# Substitutions in a nanobody against a DUF2019 domain

The surface covered by this nanobody was built from helices of its target, a DUF2019 domain-containing protein from Bacteroidota. It mixed aromatic and polar side chains with a hydrophobic patch rich in leucine.

Target sequence: MTKRLEISRTEIEEKFLQHSVQHGVLYVNGDYKKANKLHKELHNLYNHAKEQREEELFSEMLDNPDEYVKLWAAIFTLKSKPDIAENILKKLSTNSKVKMTASATLHLWKEGKLELLL

Starting nanobody: QVQLVESGGGLVQVGGSLRLSCVVSGSIDIILSMGWYRQAPGKRREMVADIGYLGKIKYAGSVKGRFTISRDNAKKTSYLQMNNVKPEDTGVYYCRLLSKGSYWGQGTQVTVSS

Predicted complex (target, then binder):
């Protein structure tokens, strides 16, 4: 059985912060080709954190002042801490630069379709 | 009321290029995806290209590498760039916006001639 290479919690955190902001800027600007590549990278970081039992790092990021970081942190926290993540997404959906995406995330989560689209 | 209006269809020679546009008017509170579908004579409507949640892009296998989907958020417009068109690309092309339900344009005809 091939053992998967571990990446450090610090590296996961650094890449998450960088990619969530970069994805946010690209998505808002309509550069969906580049945004999609970062979406795949973020998905991979999420899976690495889960495999290494370090997904708590995402809930720790819910207090980050950057709205793109808050959005992705909430998305990745929904399954483990739904009440807290839903509250963050509700706030983002009313008055933020990510309000359309936060609203879509809440809708997909309530419909049970979010994991199919990550 | 939300409306989608396609334009840019017409006659194009095999190997040629065509650019379709879809303008969205009205207010929409949630966008889950925007994409293009097509229906050839005697066939079912099929997905051609889609920009989905968080920017995920999908293409039908038959158009991958030849067609490119894009959006201009300021103009509320989606585009389908069709390159190296083939006879099997002939059909009516529909713009789709997925919100809580689907919104469709009335379609624009693309005819590929040899």
């Amino acid at each position: 059985m091939t053992k998967r290479l571990e990446i450090s919690r610090t590296e996961i955190e650094e890449k998450f912060l960088q990619h969530s902001v970069q994805h946010g800027v690209l998505y808002v600007n309509g550069d969906y080709k580049k945004a999609n590549k970062l979406h795949k990278e973020l998905h991979n970081l999420y899976n690495h954190a889960k495999e290494q039992r370090e997904e708590e790092l995402f809930s720790e990021m819910l207090d980050n002042p950057d709205e793109y970081v808050k959005l992705w942190a909430a998305i990745f926290t929904l399954k483990s801490k739904p009440d807290i993540a839903e509250n963050i997404l509700k706030k983002l959906s009313t008055n933020s630069k990510v309000k359309m995406t936060a609203s879509a995330t809440l809708h997909l989560w309530k419909e049970g379709k979010l994991e199919l689209l990550l | 009321q939300v409306q989608l209006v396609e334009s840019g269809g017409g006659l194009v020679q095999v190997g040629g290029s065509l650019r379709l546009s879809c303008v969205v008017s009205g207010s929409i509170d949630i966008i889950l995806s925007m994409g293009w579908y097509r229906q050839a004579p005697g066939k079912r409507r099929e997905m051609v290209a889609d920009i989905g949640y968080l920017g995920k892009i999908k293409y039908a296998g038959s158009v991958k590498g030849r067609f490119t989907i894009s959006r201009d958020n300021a103009k509320k417009t989606s585009y389908l760039q069709m390159n190296n068109v083939k006879p099997e690309d002939t059909g009516v092309y529909y713009c789709r916006l997925l919100s809580k339900g689907s919104y469709w344009g009335q379609g624009t005809q693309v005819t590929v001639s040899s």

Residues are numbered sequentially along each chain, without an antibody numbering scheme. All structures and outcomes were computed, and none was confirmed by experiment.

At the start, the binder's CDR1 and CDR3 loops lay near target H107, while CDR2 stretched from the hydrophobic patch around target L108 to target Y32. Each variant was built on the reference, the best design so far, and compared with it. All substitutions were in the binder.

## 1. D29V and I57S

In the D29V/I57S variant, the predicted hold on the target was far weaker. Binder D29 had only grazed target M100 and S103, whereas I57 in CDR2 had rested against target Y32 and K33. The variant could not be placed reliably. Serine offers little nonpolar surface to a tyrosine ring, which may have contributed.

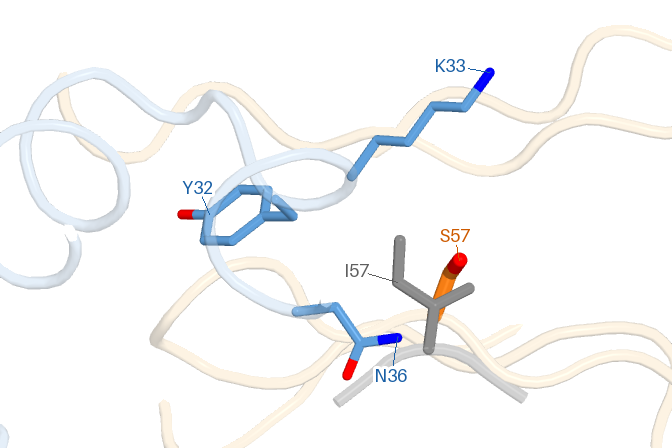
I57S laid onto the earlier pose near target Y32, K33 and N36, with the old side chain gray, the new one orange and target residues blue. Dashes in these pictures mark polar contacts in a single prediction; some don't hold up in repeat predictions, and the text doesn't count them.

## 2. Y53S and G55N

Carrying Y53S and G55N, the nanobody was probably a much weaker binder than the reference. Its Y53 had lain against target A104, T105, L108, L114 and L117 and hydrogen-bonded to T105, while G55 skimmed Y27, Y32 and N36. No dependable binding position emerged. Serine could hardly span the patch that the tyrosine had covered.

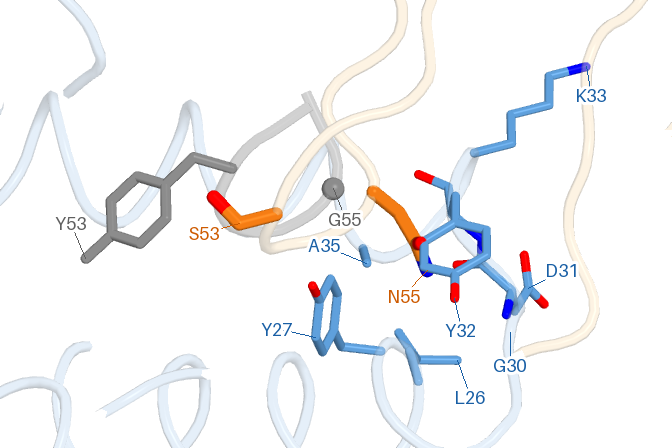
Y53S and G55N laid onto the earlier pose, with target Y27, Y32 and K33.

## 3. Y53W and K100L

Following Y53W and K100L, the nanobody was predicted to bind much more weakly. Binder K100 in CDR3 had leaned on target H107, but the variant's placement was too uncertain to assign contacts. Tryptophan is aromatic like tyrosine, yet its larger ring system may have fitted poorly beside target T105.

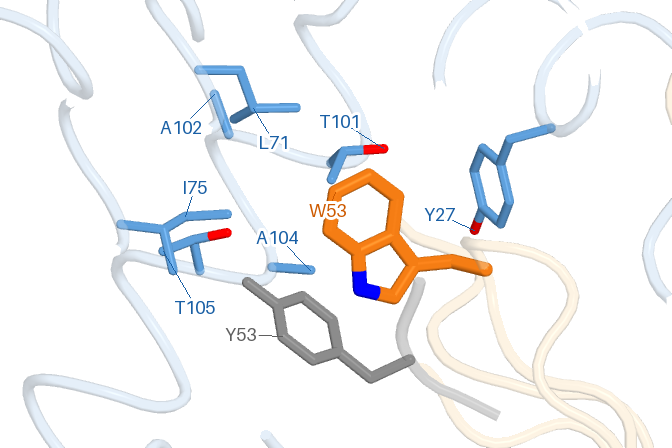
Y53W laid onto the earlier pose, near target I75, A104 and T105.

## 4. Y53W and L54I

Introduced into the reference, Y53W and L54I severely impaired predicted binding. Binder L54 had nestled among target H23, H39, W72 and I75, with its backbone hydrogen-bonded to H23. The complex was again unresolved. Isoleucine branches closer to the backbone than leucine, but the accompanying tryptophan could equally have explained the loss.

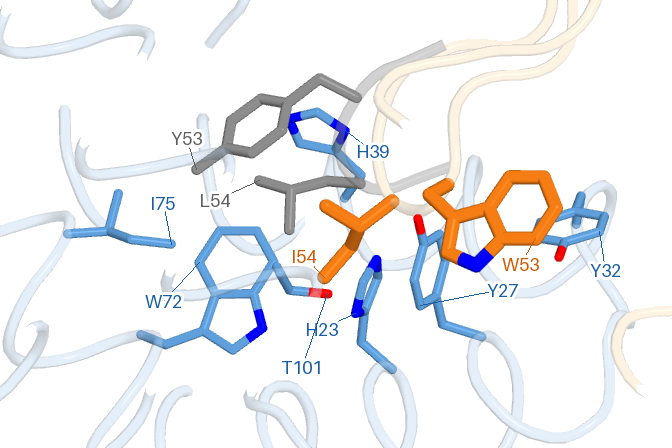
Y53W and L54I laid onto the earlier pose, near target H23, H39, W72 and I75.

## 5. Y53V and L54H

The Y53V/L54H pair probably made a far worse binder. No trustworthy arrangement was found. Valine lacked the reach and hydroxyl of binder Y53, and histidine brought a polar ring to the place where L54 had met target W72 and I75.

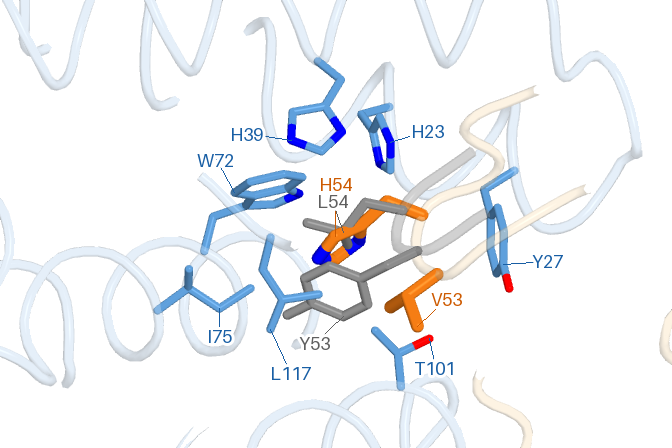
Y53V and L54H with target H23, H39, W72 and L117.

## 6. I30L and L32I

In the I30L/L32I variant, the predicted hold was far stronger. In CDR1, L30 kept the contacts of I30 with target S103, A104 and H107. Binder I32 retained L108 but gave up A104 and H107. Over in CDR2, the backbones of G55 and K56 gained hydrogen bonds to target N36.

Both substitutions changed branching while preserving size and hydrophobicity, so they may have let the loops settle more favorably. This variant became the reference.

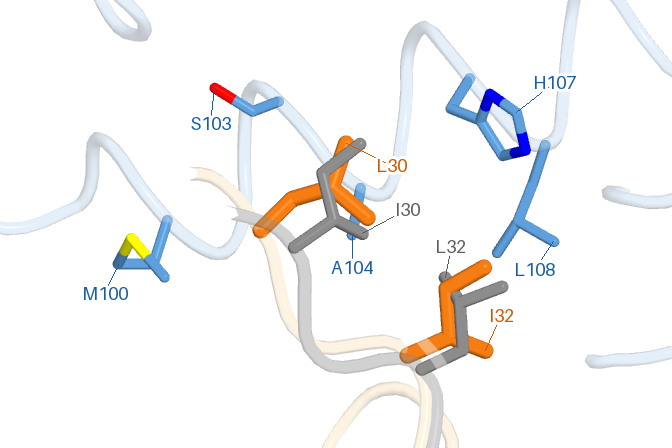
I30L and L32I beside target S103, A104, H107 and L108.

## 7. Y53Q and L54Q

With Y53Q and L54Q, the nanobody was probably a much weaker binder. In the reference, Y53 also reached target L118, and L54 still lay against W72 and I75. The variant had no credible docked position. Burying polar amides against these nonpolar groups was likely costly.

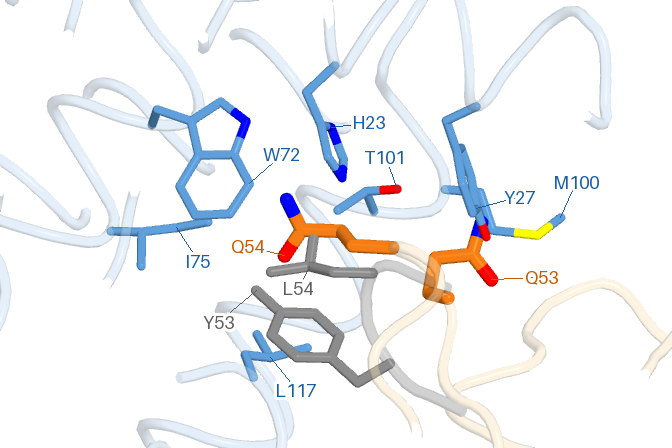
Y53Q and L54Q with target H23, W72, I75 and L117.

## 8. K56T and I57L

Following K56T and I57L, the nanobody was predicted to bind more strongly. Binder K56 had touched target H39 and hydrogen-bonded to N36 and the backbone of L117, whereas T56 only brushed N36 and H39. Binder L57 met both Y32 and K33, where I57 in the reference had met only Y32.

Leucine's wider coverage may have helped, and the lysine's hydrogen bonds were evidently dispensable in this pairing. Both substitutions were carried forward.

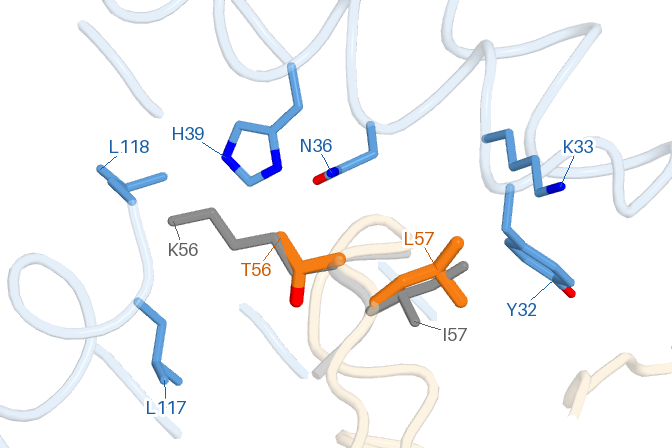
K56T and I57L near target Y32, K33, N36 and H39.

## 9. L54V and K100R

Placed in the reference, L54V and K100R sharply reduced predicted binding. Binder V54 lost leucine's contacts with target H23, H39 and W72, including the backbone hydrogen bond, and merely grazed T101. Binder R100 scarcely reached H107.

Neighboring Y53 lost its hydrogen bond to target T105 and its contact with L117, although D29 gained a backbone hydrogen bond to S103. The shorter valine may have unseated this part of CDR2.

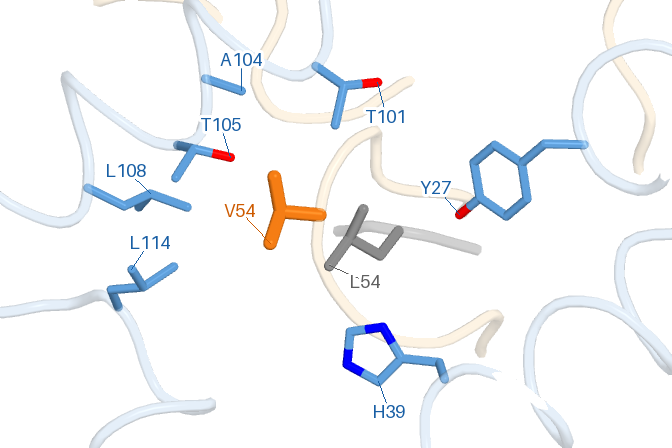
L54V with target H39, T101 and T105.

## 10. L57Y and K100T

The L57Y/K100T pair probably gave a far worse binder. Binder Y57 kept target Y32 but lost K33, T100 made little contact with H107, and the backbone bond from L54 to H23 disappeared. New contacts from binder I32 to A104 and H107, and a backbone bond from D29 to S103, apparently did not compensate.

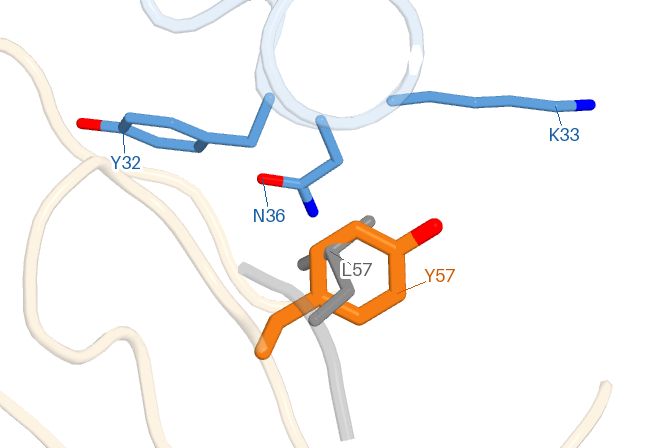
L57Y beside target Y32, K33 and N36.

## 11. G55I and L57W

In the G55I/L57W variant, the predicted hold was far weaker. Binder I55 reached target H39 and L117, away from the glycine's neighbors, and W57 touched Y32 and N36 instead of Y32 and K33. Binder L54 no longer pressed against H23. The added bulk made new contacts but perhaps distorted the loop.

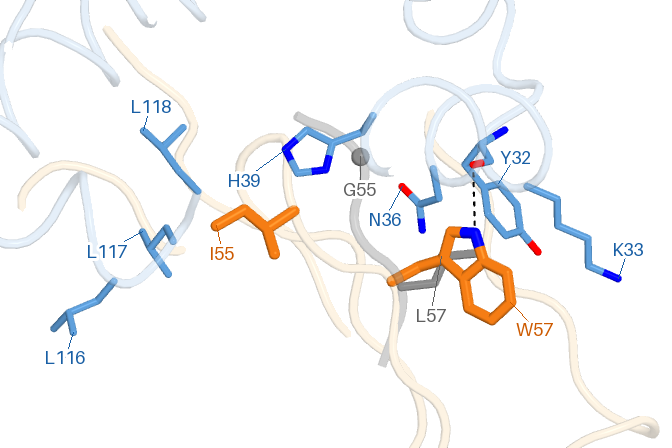
G55I and L57W near target Y32, N36, H39 and L117.

## 12. I31A and L57P

Carrying I31A and L57P, the nanobody was probably much weaker than the reference. Binder I31 had rested on target M100, and L57 on Y32 and K33. The variant's position remained undetermined. Alanine removed nonpolar surface, while proline restricts the backbone and lacks an amide hydrogen, so either could have hurt.

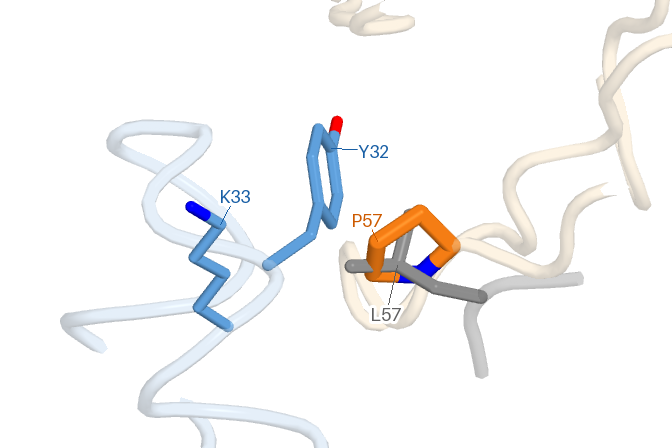
L57P laid onto the earlier pose beside target Y32 and K33.

## 13. I31M and L57E

Following I31M and L57E, predicted binding was much weaker. No reliable complex was obtained. Glutamate might have paired with target K33, but it also brought charge to the ring of Y32, where leucine had lain. Methionine's effect near target M100 could not be separated from this.

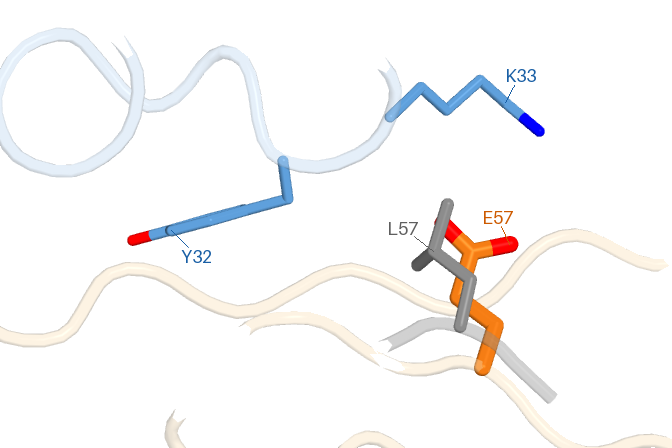
L57E beside target Y32 and K33.

## 14. I51F and G55S

Added to the reference, I51F and G55S greatly impaired predicted binding. Binder F51 touched target Y32 as isoleucine had, but L57 lost that ring. Binder S55 lay against Y27 and A35, and L54 gained a backbone hydrogen bond to H39. Phenylalanine may have crowded out L57, or the loop may have needed glycine's conformational freedom.

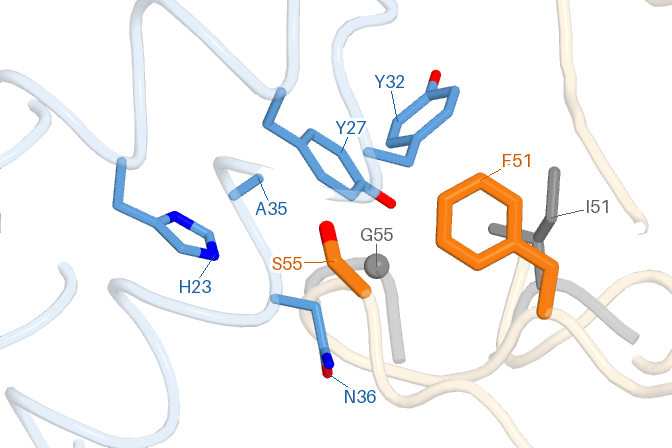
I51F and G55S near target Y27, Y32 and A35.

## 15. T56L and S99H

The T56L/S99H pair probably made a better binder. Binder L56 settled against target H39, which threonine had only brushed. In CDR3, S99 had grazed H107, and H99 made no persistent contact. Binder L30 lost H107, and L57 lost K33.

Leucine against the histidine ring was a plausible source of the gain, though the contacts did not fully explain it. This variant became the reference.

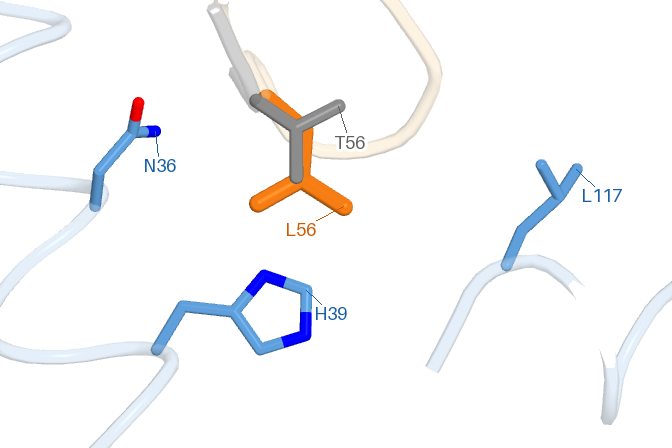
T56L near target N36, H39 and L117.

## 16. I32T and Y53F

In the I32T/Y53F variant, the predicted hold was far weaker. The nanobody could not be positioned with confidence. Phenylalanine lacked the hydroxyl available to binder Y53 for bonding to target T105, and threonine put a polar group where I32 had met L108. Either change could have been responsible.

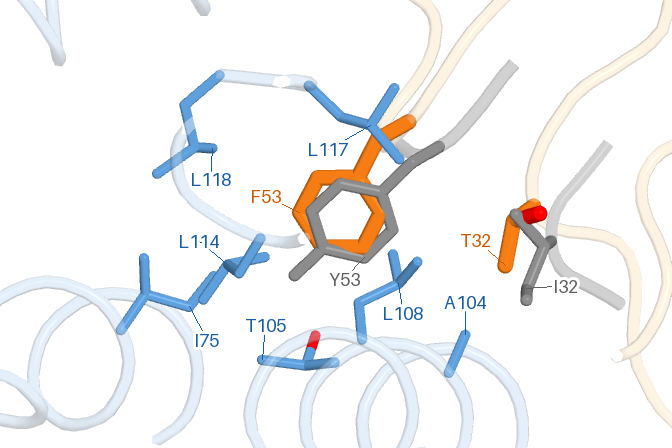
I32T and Y53F with target T105, L108, L114 and L117.

## The resulting design

Variant 15 was the best overall, with a confidently modelled interface and far better predicted binding than the starting nanobody. It carried I30L, L32I, K56L (by way of threonine), I57L and S99H.

Final sequence: QVQLVESGGGLVQVGGSLRLSCVVSGSIDLIISMGWYRQAPGKRREMVADIGYLGLLKYAGSVKGRFTISRDNAKKTSYLQMNNVKPEDTGVYYCRLLHKGSYWGQGTQVTVSS

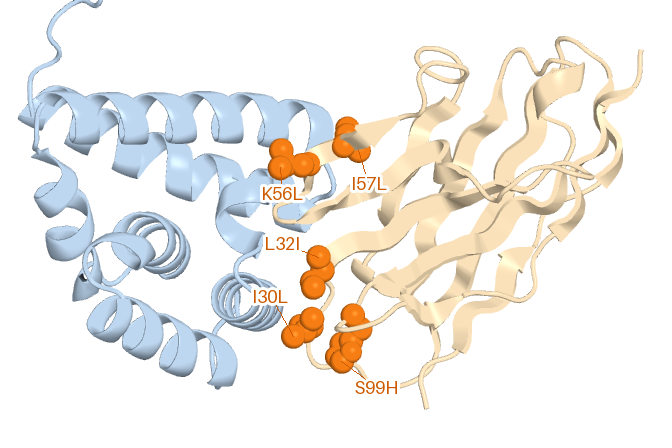
The final complex, with the target pale blue, the binder pale orange and side chains that differ from the start as orange spheres.

## What the predictions favored

Because substitutions came in pairs, preferences at single positions remained inferences. CDR2 carried most of the interface. The predictions favored tyrosine at binder position 53, covering the hydrophobic patch and hydrogen-bonding to target T105, and leucine at 54, against target H23, H39 and W72. They also favored glycine at 55, whose backbone bonded to target N36. Every variant that replaced one of these fared far worse.

Around this core, medium-sized aliphatic side chains suited the surface. Binder L30 met target S103 and A104, I31 met M100, I32 met L108, and L56 met H39. Binder I51 and L57 joined framework R71 around target Y32, and K100 lay against target H107.

The predictions argued against replacing K100, shrinking or enlarging residues 53 to 55, and putting polar, aromatic or proline side chains at 57. They favored keeping the CDR2 core intact and adjusting the shape of the nonpolar side chains around it.